Nanobody mutations against a Bacteroidota response regulator

The nanobody covers a surface in the C-terminal part of its target, a response regulator from Bacteroidota (the sequence may be a single domain). There a strand and two nearby helices offer exposed backbone and a mix of nonpolar and polar side chains.

Target: MKKIAVLDDDLVVLEILEVALGNLYEVKLFDHPNKLISYLDNELPDLIVMDYLLHEKNGDLISKQIKENPVTNHIPIIMFSASILKPEIIENSKCDAYIAKPFDLAELENTIAHHLQNHS

Starting nanobody: QVQLQESGGGLVQAGGSLRLSCAASGRTSSLMMVGWFRQAPGKEREFVATIITILDKIYYTDSVKGRFTISRDNAKNTVYLQMNSLKPDDTAVYYCAATEAYYRDPTRPEFYDYWGQGTQVTVSS

Predicted starting complex, target first:
């Protein structure tokens, strides 16, 4: 069963995504980027879904950090945001996809499935 | 919602030119990628060109580079595909496609939410 890490400081969003994805995937929830980074030191998910707007650090910087680490750089990252992001933020994040909030769960599920087609 | 309407297809001799238009209507300000796909008889729909509208970046499939140019007119909400030096292998139904999400790999048809009905391009030898 493929593992998906979800990072969002909004507990309602975390709960919605756990319910929507939990039947198909092993879902691991993180409400703070430091918890996700610590998790990645020990275990690698097959895909990461993360919010852009996170308290003191933005998701684009977390995405870039993960993509620049040779241990984790293969992990697909889907980023989402409630606001339209500037182009340079999207590009420099190195994320594989970006989706605006509120999002269609079917669109997110399809994006996840398509990025998991690369069998490891 | 977004609606896409293609126009400009037709019959042309090899070496000729056509310009396709894709007029978008509805909530077009939310679109992040707009592009063109084509489907020849008996083949799967394949990527031709796309504009990442928020980045103003353009991608082409290799077989059309240097011959096709994608462009847009924001005032008219229209994307164009100028096709020069047409070859019989370019014969296909051409589809306009768009999405409200950004994808780093824009070549996958499953990433596009909105599709036009298609316009036929036929290149005779």
């Amino acid at each position: 069963m493929k593992k998906i890490a979800v990072l969002d400081d909004d507990l309602v969003v975390l709960e919605i995504l756990e319910v929507a994805l939990g039947n198909l995937y092993e879902v691991k929830l993180f409400d703070h980027p430091n918890k996700l980074i610590s998790y990645l030191d020990n275990e690698l998910p097959d895909l990461i879904v993360m919010d852009y707007l996170l308290h003191e650090k933005n998701g684009d910087l977390i995405s870039k950090q993960i993509k620049e680490n040779p241990v984790t750089n293969h992990i697909p990252i889907i980023m989402f945001s409630a606001s339209i992001l500037k182009p340079e933020i999207i590009e420099n994040s190195k994320c594989d996809a970006y989706i605006a909030k509120p999002f269609d769960l079917a669109e997110l599920e399809n994006t996840i499935a398509h990025h998991l087609q690369n069998h490891s | 919602q977004v609606q896409l309407q293609e126009s400009g297809g037709g019959l042309v001799q090899a070496g000729g030119s056509l310009r396709l238009s894709c007029a978008a209507s509805g909530r077009t300000s939310s679109l992040m990628m707009v592009g063109w796909f084509r489907q020849a008889p008996g083949k799967e729909r394949e990527f031709v060109a796309t504009i990442i509208t928020i980045l103003d970046k353009i991608y082409y499939t290799d077989s059309v580079k240097g011959r096709f140019t994608i462009s847009r007119d924001n005032a008219k909400n229209t994307v164009y595909l100028q096709m020069n030096s047409l070859k019989p292998d370019d014969t296909a139904v051409y589809y306009c496609a768009a999405t409200e999400a950004y994808y780093r790999d824009p070549t996958r048809p499953e990433f596009y939410d909105y599709w036009g009905q298609g316009t036929q391009v036929t290149v005779s030898s």

Every structure and binding outcome here is predicted, not measured. Numbering is sequential along each chain, not by an antibody scheme. Each variant is made from the parent, the best design so far, and compared with it.

1. I can only afford variants that improve binding. Does E110S qualify? Prediction: It doesn't; binding goes down. In the parent, E110 of CDR3 rests against target H114. Serine may be too short to do so, but the variant cannot be placed reliably on the target.

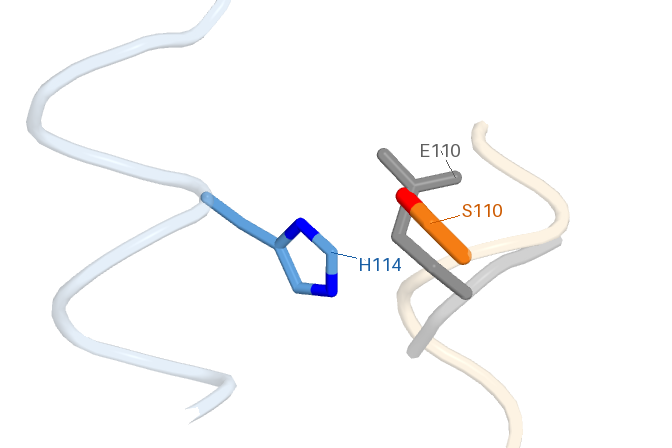
E110S beside target H114, with the old side chain gray, the new one orange and the target blue. Throughout, dashed lines are the polar contacts of just the one model drawn; a bond that most other predictions lack is treated as absent in the text.

2. Would you call I54F/Y102V a gain or a loss for binding? Prediction: Seemingly a loss. The parent's I54 (CDR2) and Y102 (CDR3) both touch target I90, and Y102 also lies against target Y98, hydrogen bonding backbone to backbone. The variant's position is uncertain, and neither mutation can be blamed alone.

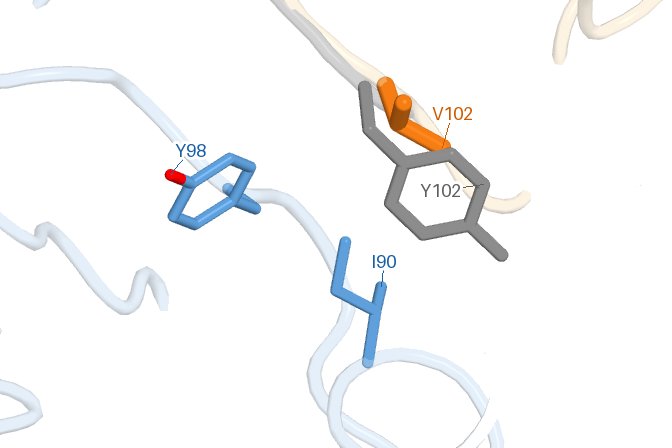
Y102V near target I90 and Y98, with the variant laid onto the parent's pose.

3. What does V34I do to affinity? Prediction: Leaves it about unchanged. Neither side chain at this CDR1 position steadily contacts the target. Binder L55 picks up a contact with target I90, to no evident benefit, so the parent stays.

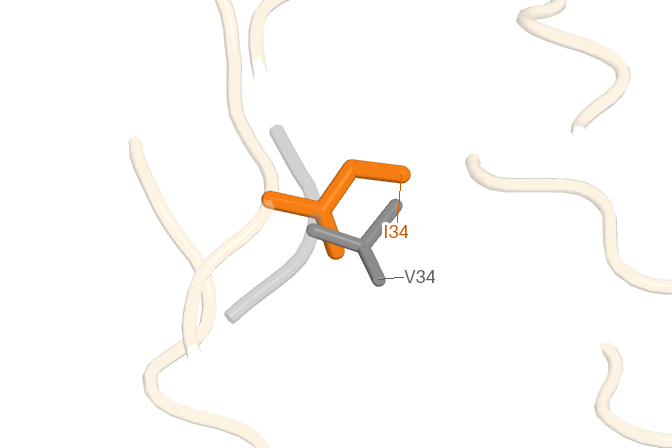
V34I, with no target residue close enough to draw.

4. Is R104Y worth synthesizing for tighter binding? Prediction: No, it probably binds worse. R104 in CDR3 hydrogen bonds to the target backbone at I90 and C95, lies along K94 and D96, and pairs its own backbone with that of D96. Tyrosine presumably cannot replace arginine's several hydrogen bond donors, though no dependable pose confirms this.

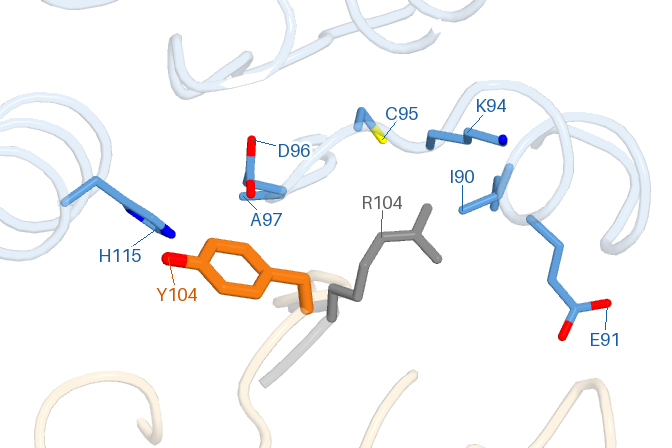
R104Y laid onto the parent's pose, near target I90, K94, C95 and D96.

5. My budget covers only better binders. Does K57Y make the cut? Prediction: It doesn't; binding falls. K57 in CDR2 forms a salt bridge with target E91, which neutral tyrosine cannot do. That is the likely cost, although the variant's placement is unresolved.

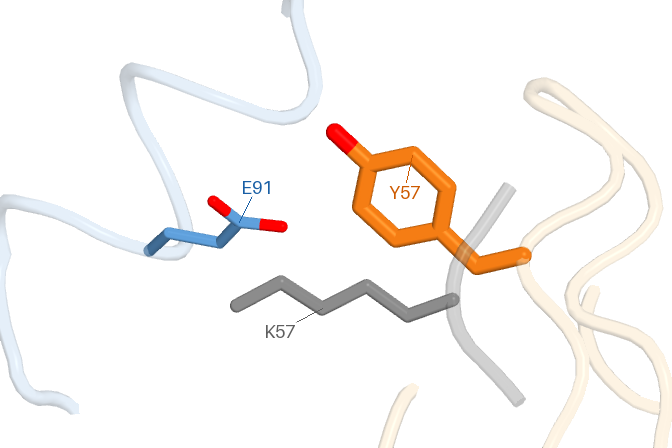
K57Y beside target E91.

6. In your view, is Y103H/F111Y a gain or a loss? Prediction: Seemingly a gain, making it the new parent. In CDR3, Y103 touches target A97, T111 and H115 and hydrogen bonds to T111, whereas H103 touches T111 and bonds to H115. Binder Y111 keeps phenylalanine's packing against target H114 and H115 and adds a hydrogen bond to N118. Binder L55 and Y102 also gain contacts with target I90 and A97, respectively. Better polar pairing may be responsible, but the credit cannot be divided between the mutations.

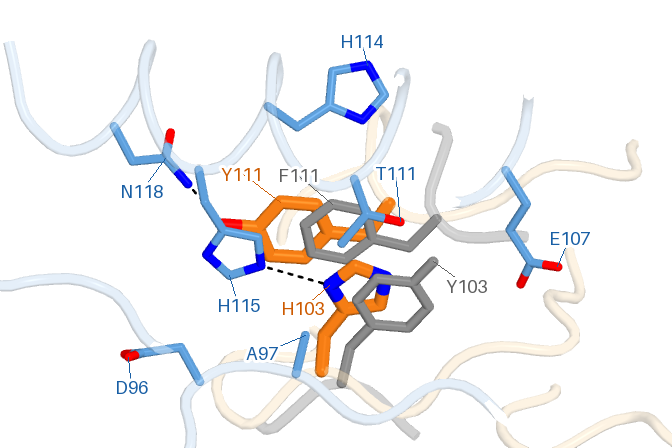
Y103H/F111Y among target A97, T111, H114, H115 and N118.

7. Can you tell me what L55H does to affinity? Prediction: Lowers it. L55 in CDR2 covers P87, I90 and E91 on a target helix, while histidine reaches only P87. Binder I54 also loses target I90 and Y98, and binder Y102 loses target A97. A polar ring seems to fit this patch less well than leucine.

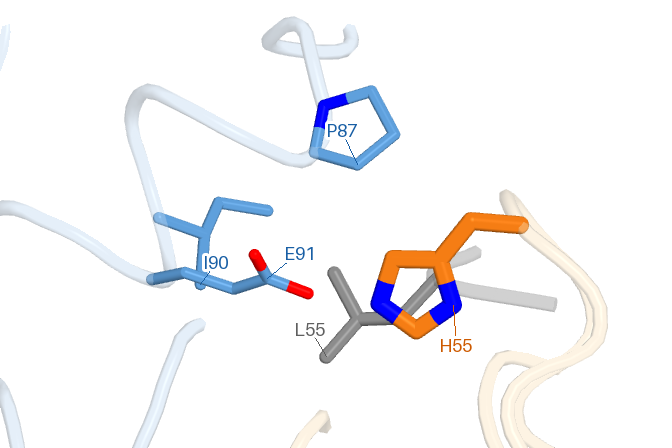
L55H beside target P87, I90 and E91.

8. If I want tighter binding, should I make E100S? Prediction: Probably not; binding looks unchanged. E100 in CDR3 sits near the like charge of target E107, and serine makes a hydrogen bond there instead. The contacts do not explain why this brings no benefit, and E100 stays.

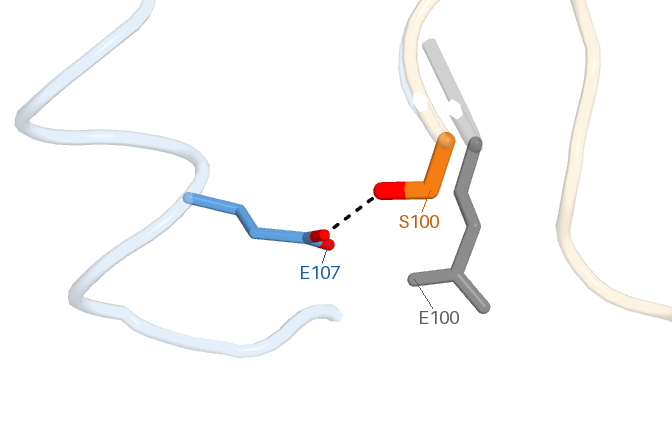
E100S beside target E107.

9. Only improvements get funded. Does M32G qualify? Prediction: It doesn't; binding weakens. M32 in CDR1 lies against target Y98 and A100, and glycine, lacking a side chain, probably leaves that surface uncovered. Binder Y102 also loses target A97, while binder E100 gains contact with target E107.

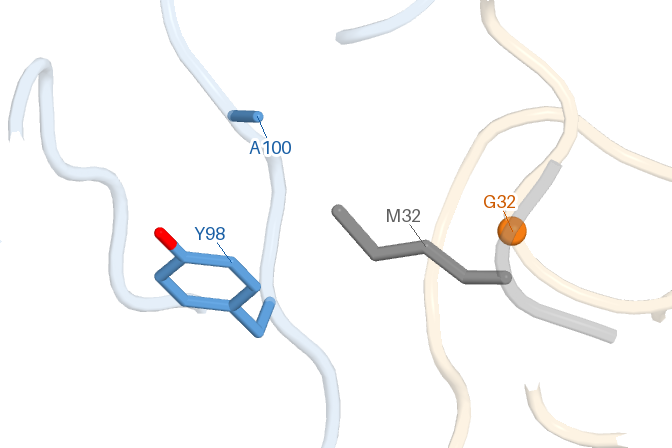
M32G beside target Y98 and A100.

10. Would you kindly judge whether A101W is a gain or a loss? Prediction: Seemingly neither; a wash. A101 in CDR3 hydrogen bonds through its backbone to target E107. Tryptophan instead spreads over target I78, Y98, I99, E107, L108 and T111, while binder I54 trades target Y98 for I84. The cost of fitting so large a ring may offset the added packing, and the parent is kept.

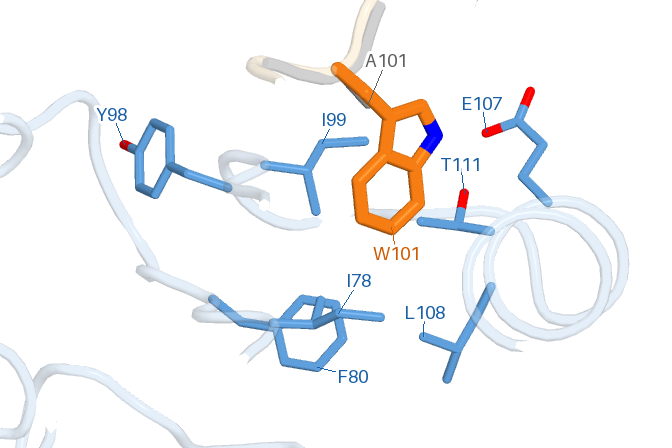
A101W among target I78, Y98, I99, E107, L108 and T111.

11. How does D113S affect affinity? Prediction: Raises it. D113 in CDR3 holds a negative charge close to target E107, and serine replaces that repulsion with a hydrogen bond. This plausibly explains the gain, although the similar exchange at binder position 100 does not help. D113S is carried forward.

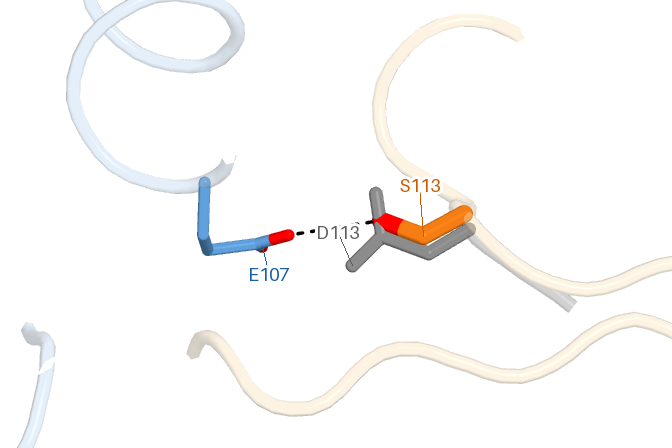
D113S beside target E107.

12. Is L55V worth making if my goal is tighter binding? Prediction: No, it probably binds far worse. Binder L55 sits on target P87, I90 and E91, but the variant docks differently, with valine against target E15 and I16. The shorter, beta-branched side chain may be unable to support the original arrangement.

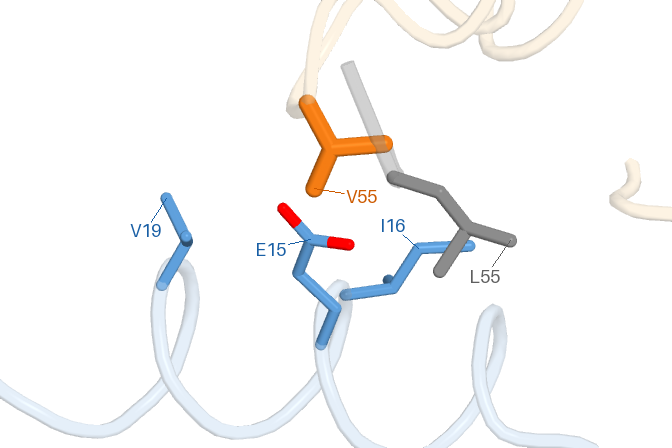
L55V near target E15, I16 and V19, with the parent laid onto the new pose.

13. I am paying only for stronger binding. Does M32F qualify? Prediction: It qualifies; binding goes up. In this parent, M32 touches only target Y98, whereas phenylalanine reaches I84, Y98 and A100. Together with the glycine result, this suggests that the patch rewards nonpolar coverage. M32F joins the parent.

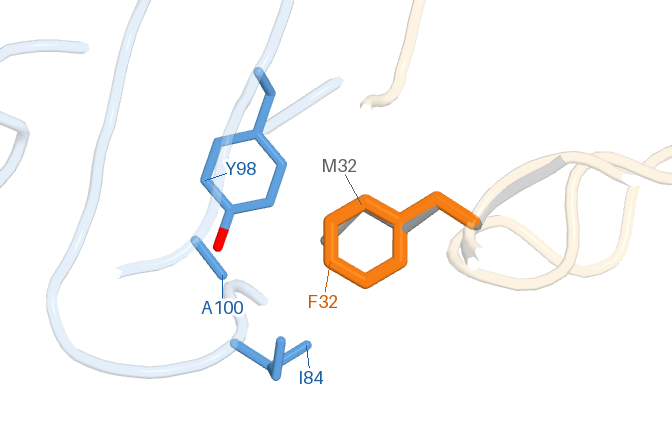
M32F beside target I84, Y98 and A100.

14. Do you see Y111R as a gain or a loss? Prediction: Seemingly a large loss. Binder Y111 lies against target H114 and H115 and hydrogen bonds to H115 and N118. Arginine touches and bonds to H114 alone, and binder Y102 and R108 lose their packing against target A97 and N118, respectively. An aromatic ring appears better suited to spanning the histidines.

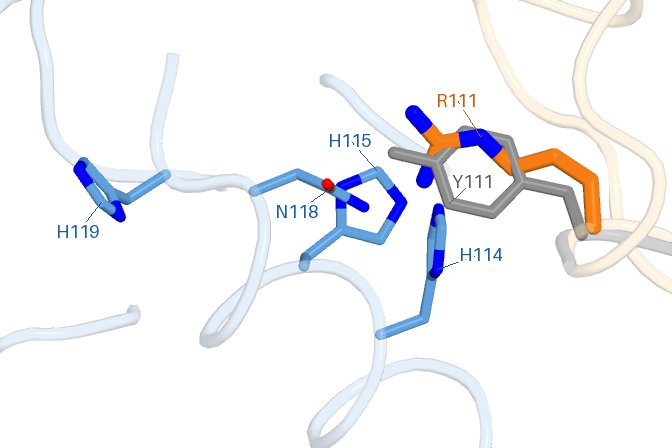
Y111R near target H114, H115, N118 and H119.

15. What happens to affinity with R108Q? Prediction: It drops sharply. R108 in CDR3 leans on target N118 and hydrogen bonds to it, while the shorter, neutral glutamine only grazes it. That local change does not by itself explain so large a drop.

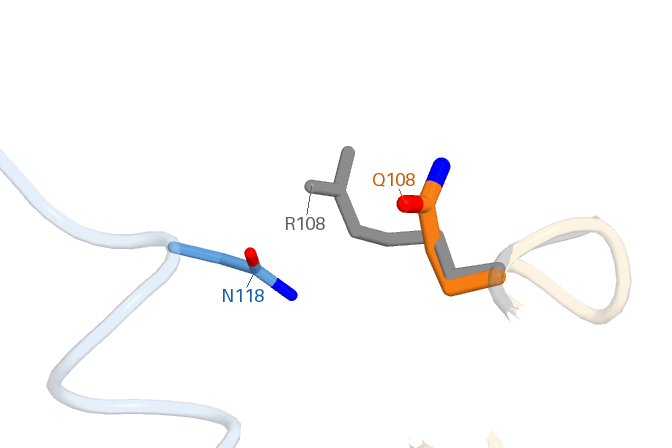
R108Q beside target N118.

16. Would synthesizing A101V be worthwhile for tighter binding? Prediction: Yes, likely worth it. This parent's A101 only brushes target Y98, I99 and E107, while valine settles against I99 and E107. A modest increase in size seems to fill the space without tryptophan's bulk. The variant becomes the parent, even though binder R108 loses its hydrogen bond to target N118.

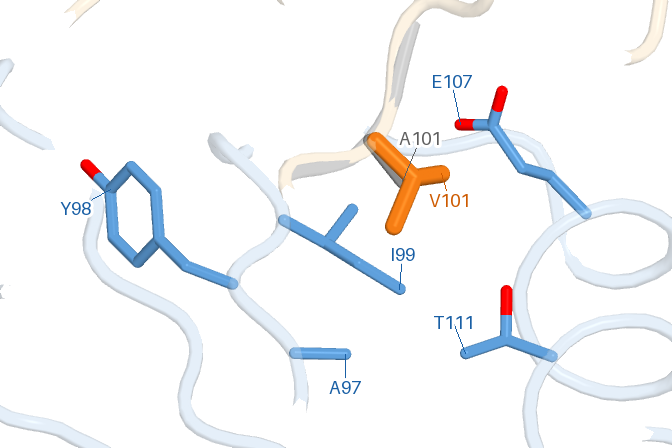
A101V near target Y98, I99 and E107.

17. With money only for improved binders, can I include Y102L? Prediction: No; binding goes far down. Like binder Y102, leucine touches target I90 and Y98 and keeps the backbone bond to Y98. Binder I54 loses target I90, while binder R108 regains its bond to target N118. These small shifts leave the size of the loss unexplained, though the ring may help to organize its neighbors.

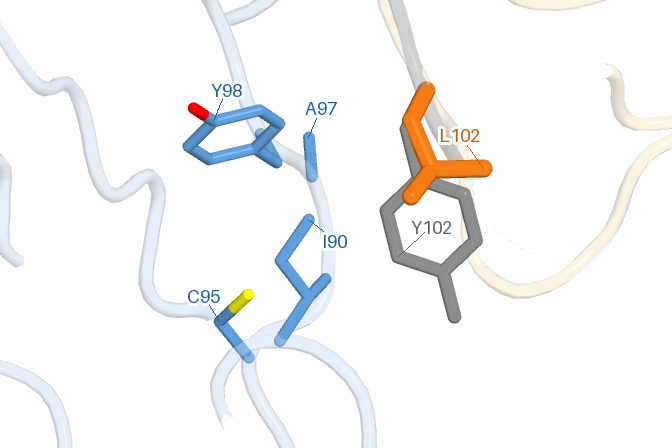
Y102L among target I90, C95, A97 and Y98.

18. Would you say R108L is a gain or a loss? Prediction: Seemingly neither, so the parent stays. Binder R108 rests against target N118, which leucine scarcely reaches. Glutamine also gives up this contact yet fares far worse, perhaps because its parent has a hydrogen bond there to lose and this one does not.

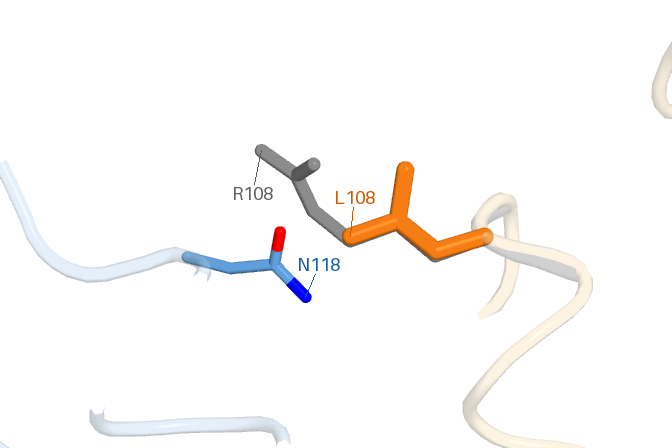
R108L beside target N118.

The best design overall carries M32F/A101V/Y103H/F111Y/D113S. It is predicted to bind far better than the starting nanobody, and its interface is modelled with confidence.

Final nanobody: QVQLQESGGGLVQAGGSLRLSCAASGRTSSLFMVGWFRQAPGKEREFVATIITILDKIYYTDSVKGRFTISRDNAKNTVYLQMNSLKPDDTAVYYCAATEVYHRDPTRPEYYSYWGQGTQVTVSS

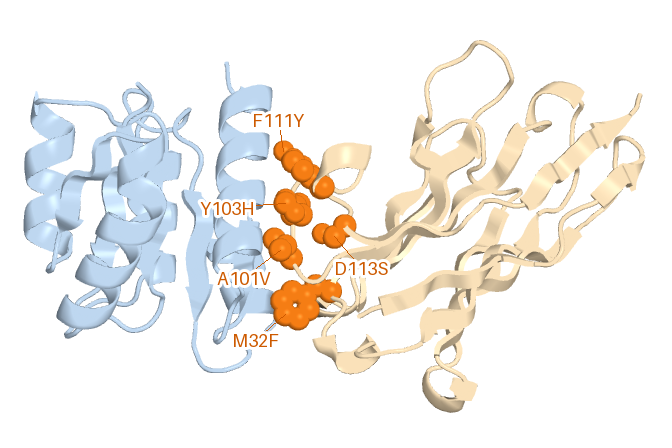
The final complex, with the target pale blue, the binder pale orange and the side chains that differ from the start as orange spheres.

What does this target want from a binder? Along the target strand and the loop before it, the predictions favor backbone pairing by binder Y102 and R104, with the tyrosine ring and arginine side chain both retained. They also favor well-sized nonpolar groups: phenylalanine at binder position 32 over target Y98 and A100, and valine at 101 against target I99. On the helix bearing target P87, I90 and E91, they favor keeping binder I54 and L55 for packing and K57 for its salt bridge.

Along the target's last helix, the favored combination is binder H103 with Y111, facing target H114, H115 and N118 and supported by binder E110 and R108. Neutral serine is preferred to aspartate at binder position 113, although its bond to target E107 is not evident in the final model.

The predictions argue against stripping the side chain from binder position 32, replacing L55 with histidine or valine, giving up the rings at 102 or 111, or placing glutamine at 108. Extra contacts alone, as with A101W, do not ensure better predicted binding.